Substitutions in a minibinder against a sea anemone glutathione transferase

This site on glutathione transferase from Actiniaria posed a problem of mixed chemistry: aliphatic and aromatic side chains lay among charged groups and polar loops, so a binder had to cover greasy surface without stranding hydrogen-bonding partners. The binder was an 87-residue miniprotein. Its structures and the outcomes below all came from computation, with no affinity measured.

Target sequence: MSKPAIGYWNVRGLAEGILYLLNYTKTDYELVEYVTGDGPDYNKDGWLSVKEKLGLPFPNLPYYVEGDLKFTQSLAIMRHIASKHDLCGKTVEQRAFCDCLSLESLDFILGFVKATYFCQNFDEDIKVYLKNIRTNVKRFANYLGEKPYMTGQDITFADFMFWEAMDQLRTLDPTVFDEHPNLKNYMKRIAELPGMKEYLSFQESSARPISNKMAKWGTKFIARPSN

Starting binder: SNLSDEEYKQRLTAAILYLARVLLNQGDLITFEVFKEAQSILYGEEGKDDEDYEDYTEEEYNKKFPTPGMQFNHMQKVLSRFAKKIK

Predicted complex (target, then binder):
Amino acid sequence: MSKPAIGYWNVRGLAEGILYLLNYTKTDYELVEYVTGDGPDYNKDGWLSVKEKLGLPFPNLPYYVEGDLKFTQSLAIMRHIASKHDLCGKTVEQRAFCDCLSLESLDFILGFVKATYFCQNFDEDIKVYLKNIRTNVKRFANYLGEKPYMTGQDITFADFMFWEAMDQLRTLDPTVFDEHPNLKNYMKRIAELPGMKEYLSFQESSARPISNKMAKWGTKFIARPSN
Amino acid sequence: SNLSDEEYKQRLTAAILYLARVLLNQGDLITFEVFKEAQSILYGEEGKDDEDYEDYTEEEYNKKFPTPGMQFNHMQKVLSRFAKKIK
Repeated sequence: MSKPAIGYWNVRGLAEGILYLLNYTKTDYELVEYVTGDGPDYNKDGWLSVKEKLGLPFPNLPYYVEGDLKFTQSLAIMRHIASKHDLCGKTVEQRAFCDCLSLESLDFILGFVKATYFCQNFDEDIKVYLKNIRTNVKRFANYLGEKPYMTGQDITFADFMFWEAMDQLRTLDPTVFDEHPNLKNYMKRIAELPGMKEYLSFQESSARPISNKMAKWGTKFIARPSN
Repeated sequence: SNLSDEEYKQRLTAAILYLARVLLNQGDLITFEVFKEAQSILYGEEGKDDEDYEDYTEEEYNKKFPTPGMQFNHMQKVLSRFAKKIK
């Protein structure tokens, strides 16, 4: 089989940016989804039964398999796909900031997971999270400025990781971009890209949830807010 | 040990960030080794005599929490107990 396979849970989570990038690049791929069982057991046998048998040097989700090339880590997977399409930045400086933004987006998603999975009292703690996160949103908005893409005139894989992070956030709180019209415009710009537009239609029709079943929020499909 | 409120907050935050990375990579799986590491982040070496510190063997842990859901719920309780040390 010559096309790549991507393995992940049947949620958006950390891996959805990979799917955005694959669809934007028109890459033919196979999505292998693993399902967490319902509570209270949250059975994971579908993944655990194959985890050590896939030939991955560091068994994990998401994973990427392309012939004999088998590896993990969402940003490494995105960089690998992007490198085939000149989407990693064109200068040393652009490549450095592409890495910086993708890592900042991953850190953002980790903070989102902290807030939505590990809060002590969701109703109270989420308000504090949403107040505090606006500083980070403002920093992203200021860095974007009037640029069409986060690193400038050229789209990179960092835009897809960042877009997912922001889309998860605005699904939780539709008001987070009220003070940042440039981010609203950016979110629309990325969503309308060929490949991306078609994939987002599929994402909605297939009702993909943001979070896995053990989360306090986002375990069932939630439509993203209209602009 | 008697840590400041800020030190307790820092340890709780570090443990939760560790757990968040585990969940994103392995899909909500709190194994014995993950539990041990999270508890080590919370309590450190000097905190192993804390009354809330749980010194299970792997066999004892797996017997008491035999499913991923029980392991996840237990970890949430461990975090909640530690959070009560913060004023």

Each trial modified the incumbent, the best design up to that point, and substitutions were carried forward only where stated. Substituted residues always belong to the binder, and the residues they contact belong to the target.

1. Ala20 to Leu in helix 1 was paired with Leu79 to Lys in helix 4. Ala20 had rested on target Val113, while Leu79 had grazed Phe118 and Gln120. Computed binding went down. The variant could not be placed reliably on the target, so no contacts were available to explain the loss.

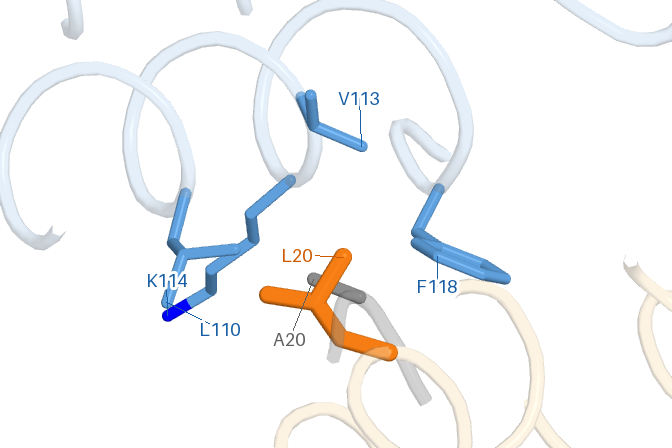
Ala20 to Leu, with the old side chain gray, the new one orange, and target Leu110, Val113, Lys114 and Phe118 blue. Throughout, dashed lines are the polar contacts of just the one model drawn; the text counts only contacts that most of the models share.

2. Gly69 to Arg and Met70 to Trp altered helix 4, where Gly69 had shared a backbone hydrogen bond with target Asp41 and Met70 had brushed Pro40. Predicted binding was essentially unchanged. Arg69 lay against Tyr42 and Met214, and Trp70 found no lasting partner. The added packing may have offset the lost bond to Asp41.

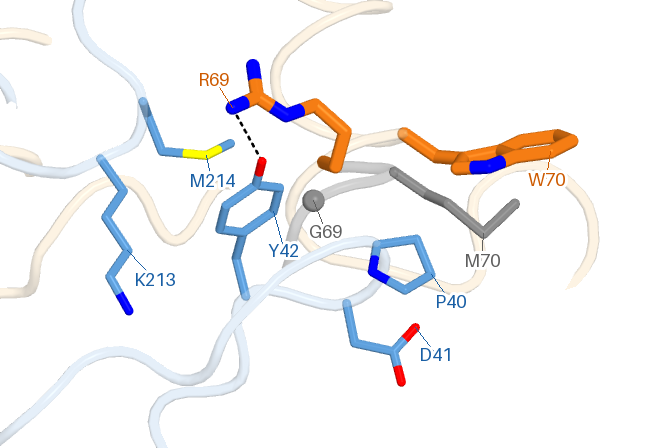
Gly69 to Arg and Met70 to Trp, near target Pro40, Asp41, Tyr42 and Met214.

3. Ile16 to Gln and Asn25 to Thr both fell in helix 1. Ile16 had touched target Lys114 and Phe118; Asn25 had contacted Asn60 and bonded to Leu61, backbone to backbone. The pair was predicted to improve binding greatly and was carried forward. Gln16 kept both neighbours, Thr25 hydrogen-bonded to Asn60, and binder Thr13 and Leu17 settled against target Lys114. A better polar fit was plausible, though neither substitution was tested alone.

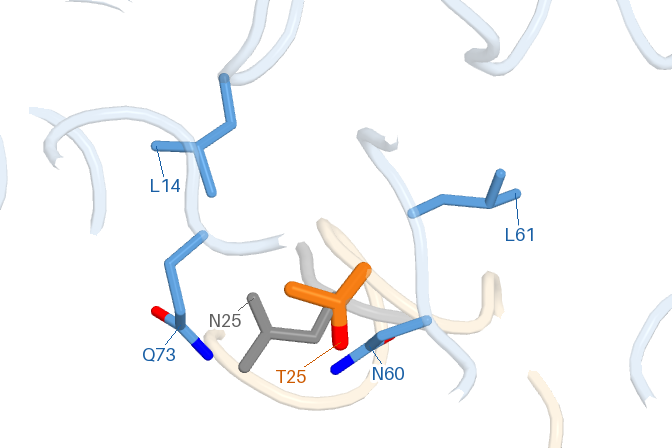
Asn25 to Thr, with target Leu14, Asn60, Leu61 and Gln73.

4. Leu19 to Val shortened a helix 1 side chain that leaned on target Phe118. This variant was predicted to bind more weakly. Val19 still reached the ring, so the cost may have come from valine's branched beta carbon, which tends to suit helices poorly.

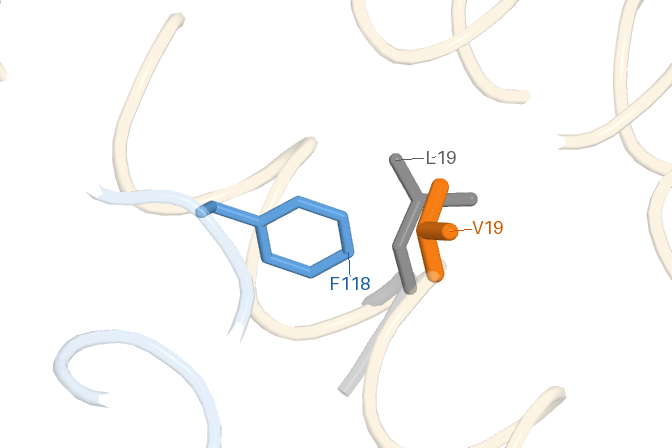
Leu19 to Val beside target Phe118.

5. Gln26 to Ser in helix 1 accompanied Ser80 to Asp in helix 4. Gln26 had skimmed target Trp9, Trp47, Lys51 and Asn60, and Ser80 had just reached Gln120. Computed binding stayed about level. Ser26 made a backbone hydrogen bond to Asn60, while Asp80 remained at the fringe of Gln120. Neither original side chain appeared to contribute much.

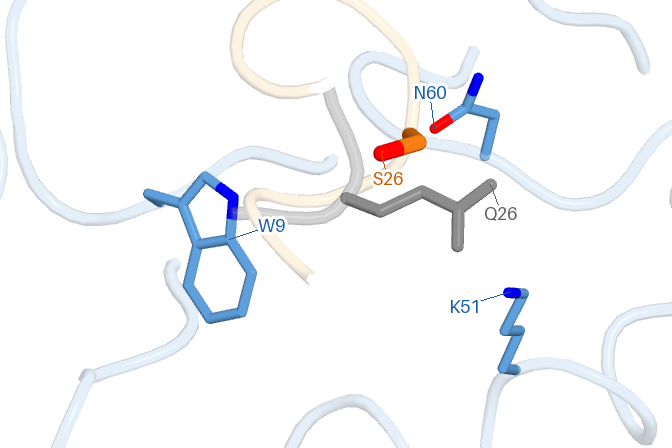
Gln26 to Ser, with target Trp9, Lys51 and Asn60.

6. Pro68 to Asp changed the start of helix 4, where the proline ring had sat against target Tyr42 and Lys44. The substitution was predicted to impair binding. Asp68 made only glancing contacts, suggesting that a carboxylate could not replace the ring's packing; nearby target Asp41 may also have repelled it.

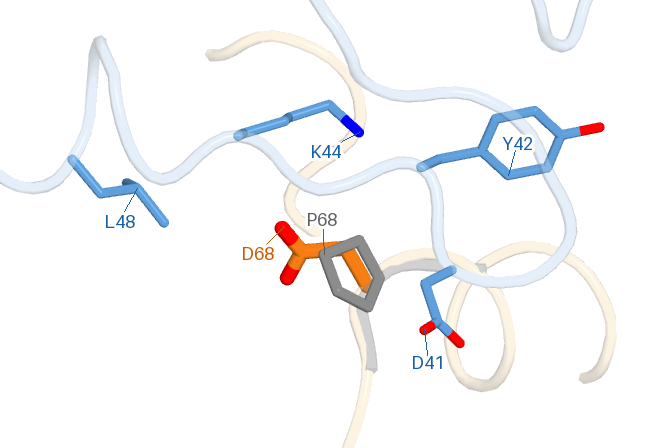
Pro68 to Asp among target Asp41, Tyr42, Lys44 and Leu48.

7. Leu17 to Asp in helix 1 came with Leu29 to Val in the following loop. The leucines had touched target Lys114 and Leu48, respectively. Computed binding fell. Asp17 formed a salt bridge with Lys114 and Val29 shifted to Lys44, while binder Thr13 lost target Lys114 and binder Gln16 lost its packing against target Phe118. The charge pair probably did not repay the lost nonpolar contact.

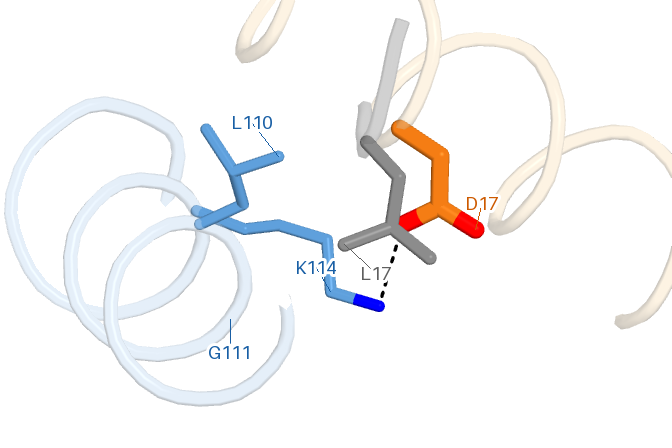
Leu17 to Asp, with target Leu110, Gly111 and Lys114.

8. Leu23 to Val in helix 1 was combined with Thr67 to Asn in the loop before helix 4. Leu23 had contacted target Tyr117 and Phe118, and Thr67 had rested on Asp41. Predicted to bind far more tightly, this design became the incumbent. Val23 kept both aromatic partners and Asn67 added a hydrogen bond to Asp41, while binder Ala20 and Leu24 picked up target Leu110 and Ile109, respectively. The new bond, closer seating of helix 1, or both could have been responsible.

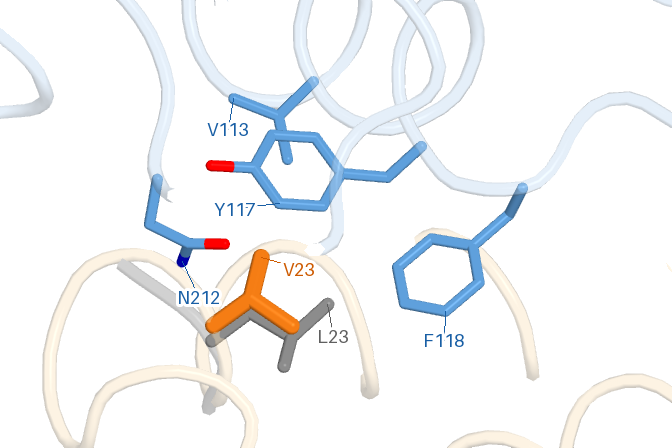
Leu23 to Val, with target Val113, Tyr117 and Phe118.

9. Gln16 to Arg and Leu17 to Met changed adjacent helix 1 positions. Gln16 had lain against target Lys114 and Phe118, hydrogen-bonding to the latter's backbone, and Leu17 had touched Leu110 and Lys114. Computed binding went down. Both replacements kept those contacts, with Arg16 adding a hydrogen bond to Gln120 and Met17 reaching Gly111, although binder Thr13 lost target Lys114. The contacts gave no clear explanation, but a positive charge beside that lysine may have been costly.

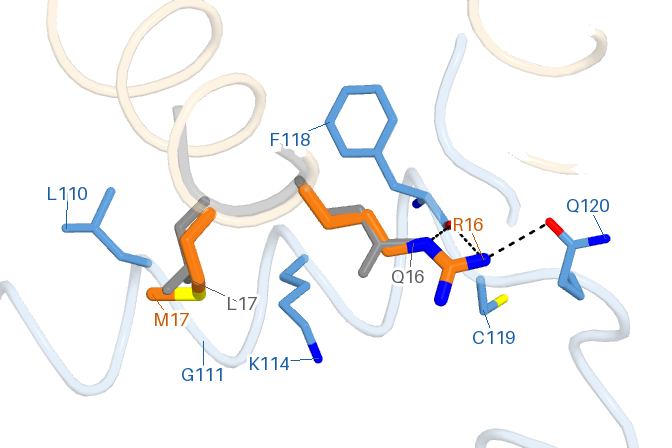
Gln16 to Arg and Leu17 to Met, with target Leu110, Lys114, Phe118 and Gln120.

10. Gln16 to Asp and Ala20 to Gly replaced the same glutamine and, one turn along, the alanine lying on target Leu110 and Val113. Together they were predicted to impair binding severely. Asp16 formed a salt bridge with Lys114 but gave up Phe118, including the hydrogen bond, and Gly20 scarcely met the surface. Either loss could have mattered, as could glycine's tendency to loosen a helix.

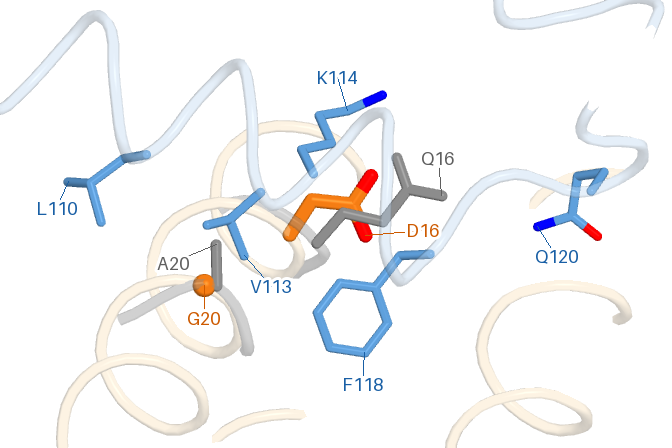
Gln16 to Asp and Ala20 to Gly, with target Leu110, Val113, Lys114 and Phe118.

11. Asp28 to Gly removed a loop side chain that had contacted target Asn212 and Met214. Computed binding went up, and the variant became the incumbent. Gly28 only brushed Met214, but binder Gly27 gained a backbone hydrogen bond to target Asn212, and binder Val23 and Leu24 reached target Val113 and Leu110, respectively. A smaller, more flexible residue presumably let its neighbours settle closer.

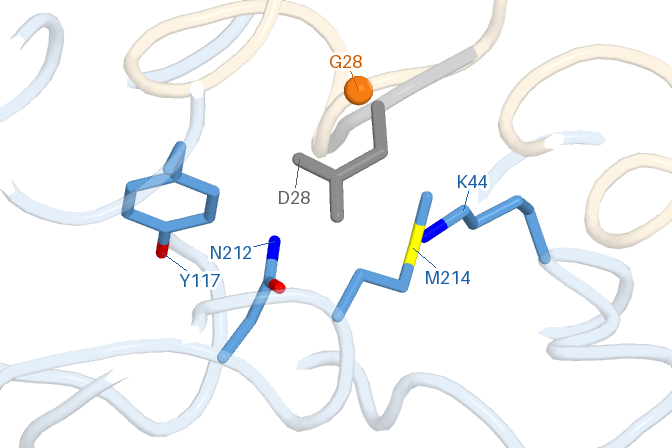
Asp28 to Gly, with target Lys44, Tyr117, Asn212 and Met214.

12. Leu19 to Asn put an amide at the helix 1 contact with target Phe118. Predicted binding hardly moved. Asn19 still lay against the ring. Like leucine, and unlike valine, asparagine branches at the gamma carbon, so shape may have mattered more here than hydrophobicity.

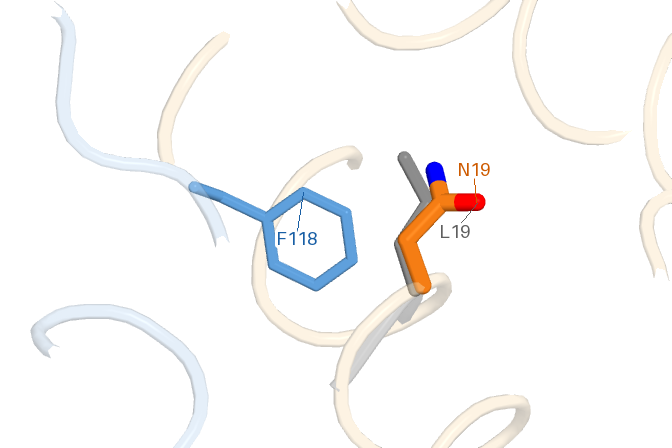
Leu19 to Asn beside target Phe118.

13. Leu24 to Phe in helix 1 was joined by Gly28 to Ala in the loop. Leu24 had nestled among target Gly13, Leu14, Ile109, Leu110 and Val113, with a backbone hydrogen bond to Tyr8; Gly28 had grazed Met214. The design was predicted to bind much more weakly. Phe24 kept everything except Leu110, and Ala28 pressed against Met214. The ring may have fitted poorly, or the added methyl may have undone the loop's close approach.

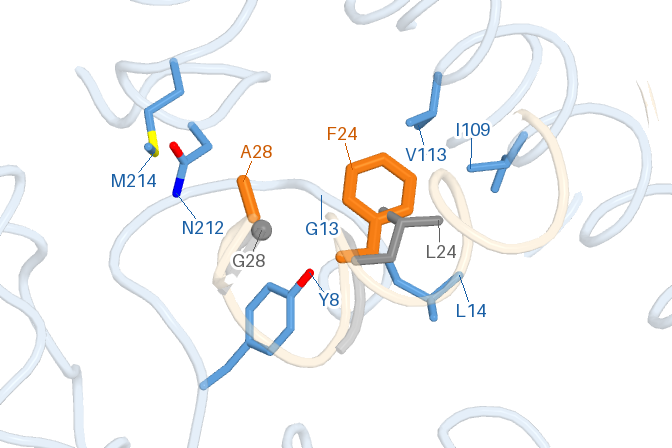
Leu24 to Phe and Gly28 to Ala, with target Tyr8, Leu14, Ile109, Val113 and Met214.

14. Ala20 to Tyr and Ala83 to Tyr enlarged one residue in helix 1, against target Leu110 and Val113, and one in helix 4, against Gln120. Computed binding dropped sharply. Tyr20 spread onto Lys114 and Phe118, and Tyr83 held no stable contact. Binder Gln16 lost its packing with target Lys114 and its bond to target Phe118, suggesting that Tyr20 had crowded it aside.

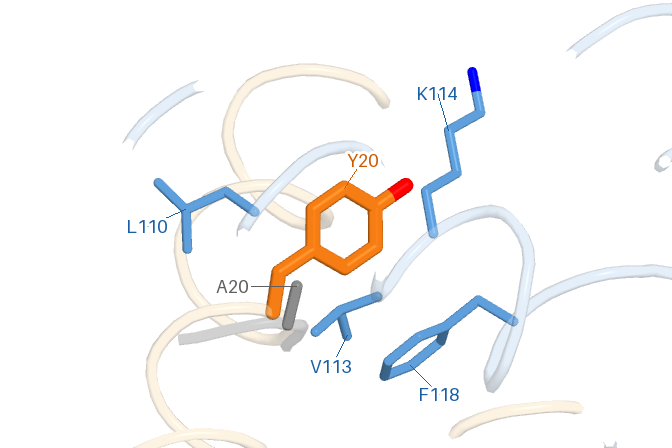
Ala20 to Tyr, with target Leu110, Val113, Lys114 and Phe118.

15. Ala20 to Ile, again facing target Leu110 and Val113, came with Leu79 to Thr, whose leucine had by now settled against Phe118. A large fall in computed binding followed. Ile20 extended to Lys114 and Phe118, and Thr79 came away from the target. Binder Gln16 lost the same contacts as in the previous trial, though it gained a hydrogen bond to target Lys114. Crowding was again plausible, but so was the loss of helix 4 packing.

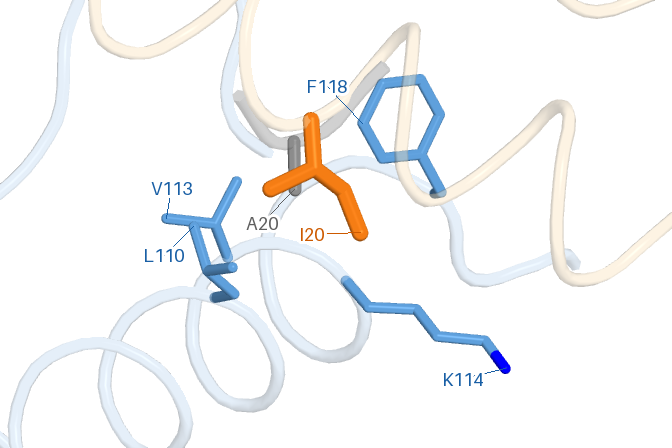
Ala20 to Ile, with target Leu110, Val113, Lys114 and Phe118.

16. Thr13 to Asp and Val22 to Thr were both in helix 1. Thr13 had touched target Lys114, whereas Val22 had no consistent partner. Computed binding was about the same. Asp13 added a salt bridge to Lys114, and Thr22 stayed out of the interface. The cost of stripping water from the charges may have cancelled their attraction.

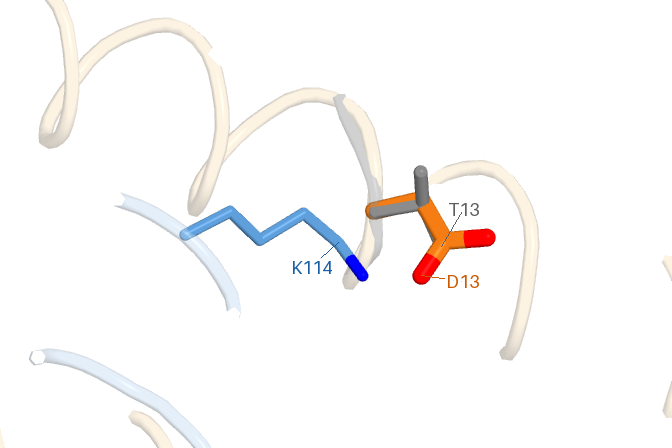
Thr13 to Asp beside target Lys114.

17. Val23 to Ile added one carbon where helix 1 met target Val113, Tyr117 and Phe118. It made little difference to predicted binding. Ile23 kept the same partners, so this patch apparently accommodated either beta-branched side chain.

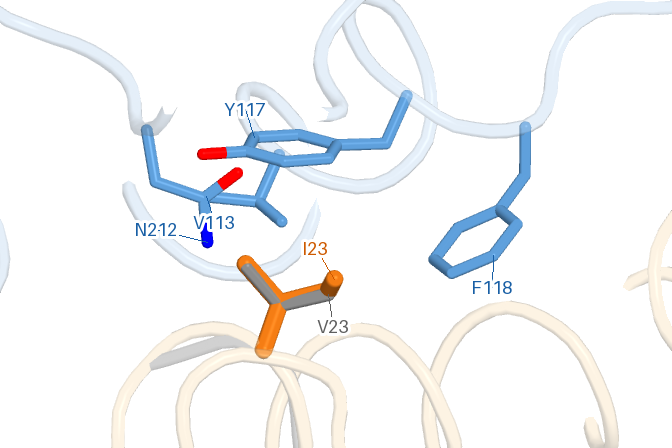
Val23 to Ile, with target Val113, Tyr117 and Phe118.

18. Gln26 to Asn shortened the last residue of helix 1, which had lightly touched target Trp9 and Asn60. Computed binding held steady. Asn26 hydrogen-bonded to Trp47, perhaps merely replacing a bond to water at the rim of the interface.

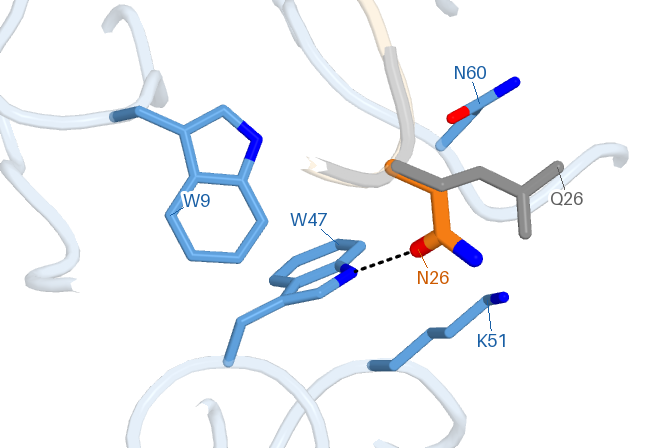
Gln26 to Asn, with target Trp9, Trp47, Lys51 and Asn60.

The best design overall was the incumbent from trial 11, carrying Ile16 to Gln, Leu23 to Val, Asn25 to Thr, Asp28 to Gly and Thr67 to Asn. It was predicted to bind far more tightly than the starting binder, through a confidently modelled interface.

Final binder: SNLSDEEYKQRLTAAQLYLARVVLTQGGLITFEVFKEAQSILYGEEGKDDEDYEDYTEEEYNKKFPNPGMQFNHMQKVLSRFAKKIK

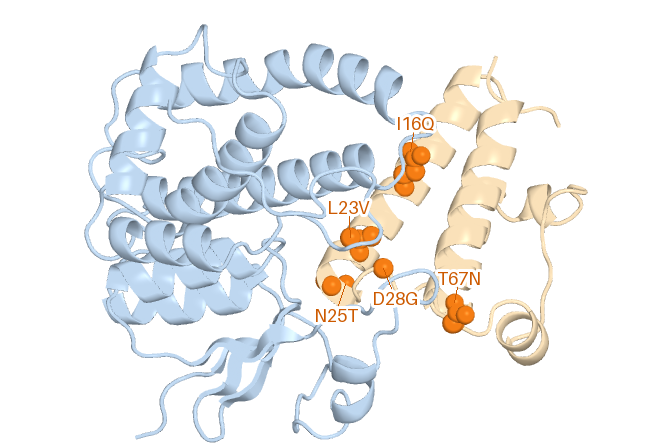
The final complex, with the target pale blue, the binder pale orange, and side chains that differ from the start as orange spheres.

The predictions favored a helix 1 that fitted closely over target Leu110, Val113, Tyr117 and Phe118, using binder Leu17, Ala20, Val or Ile at 23, and Leu24. Binder Phe72 and Leu79 also covered target Phe118, while binder Pro68 packed against the target loop around Tyr42. Around this core, the preferred designs had neutral hydrogen-bonding residues at binder positions 16, 25 and 67 (Gln, Thr and Asn) and glycine at 28, the only retained substitution tested alone. Binder positions 13 and 26 tolerated the polar alternatives tried, and position 19 accepted Leu or Asn.

The predictions argued against Val at binder position 19 and Asp at 68. Less directly, because the substitutions came in pairs, they also disfavored replacing Ala20 with anything larger or smaller, putting Phe at 24, or placing a charge at 16 or 17. No variant that added a salt bridge to target Lys114 improved computed binding.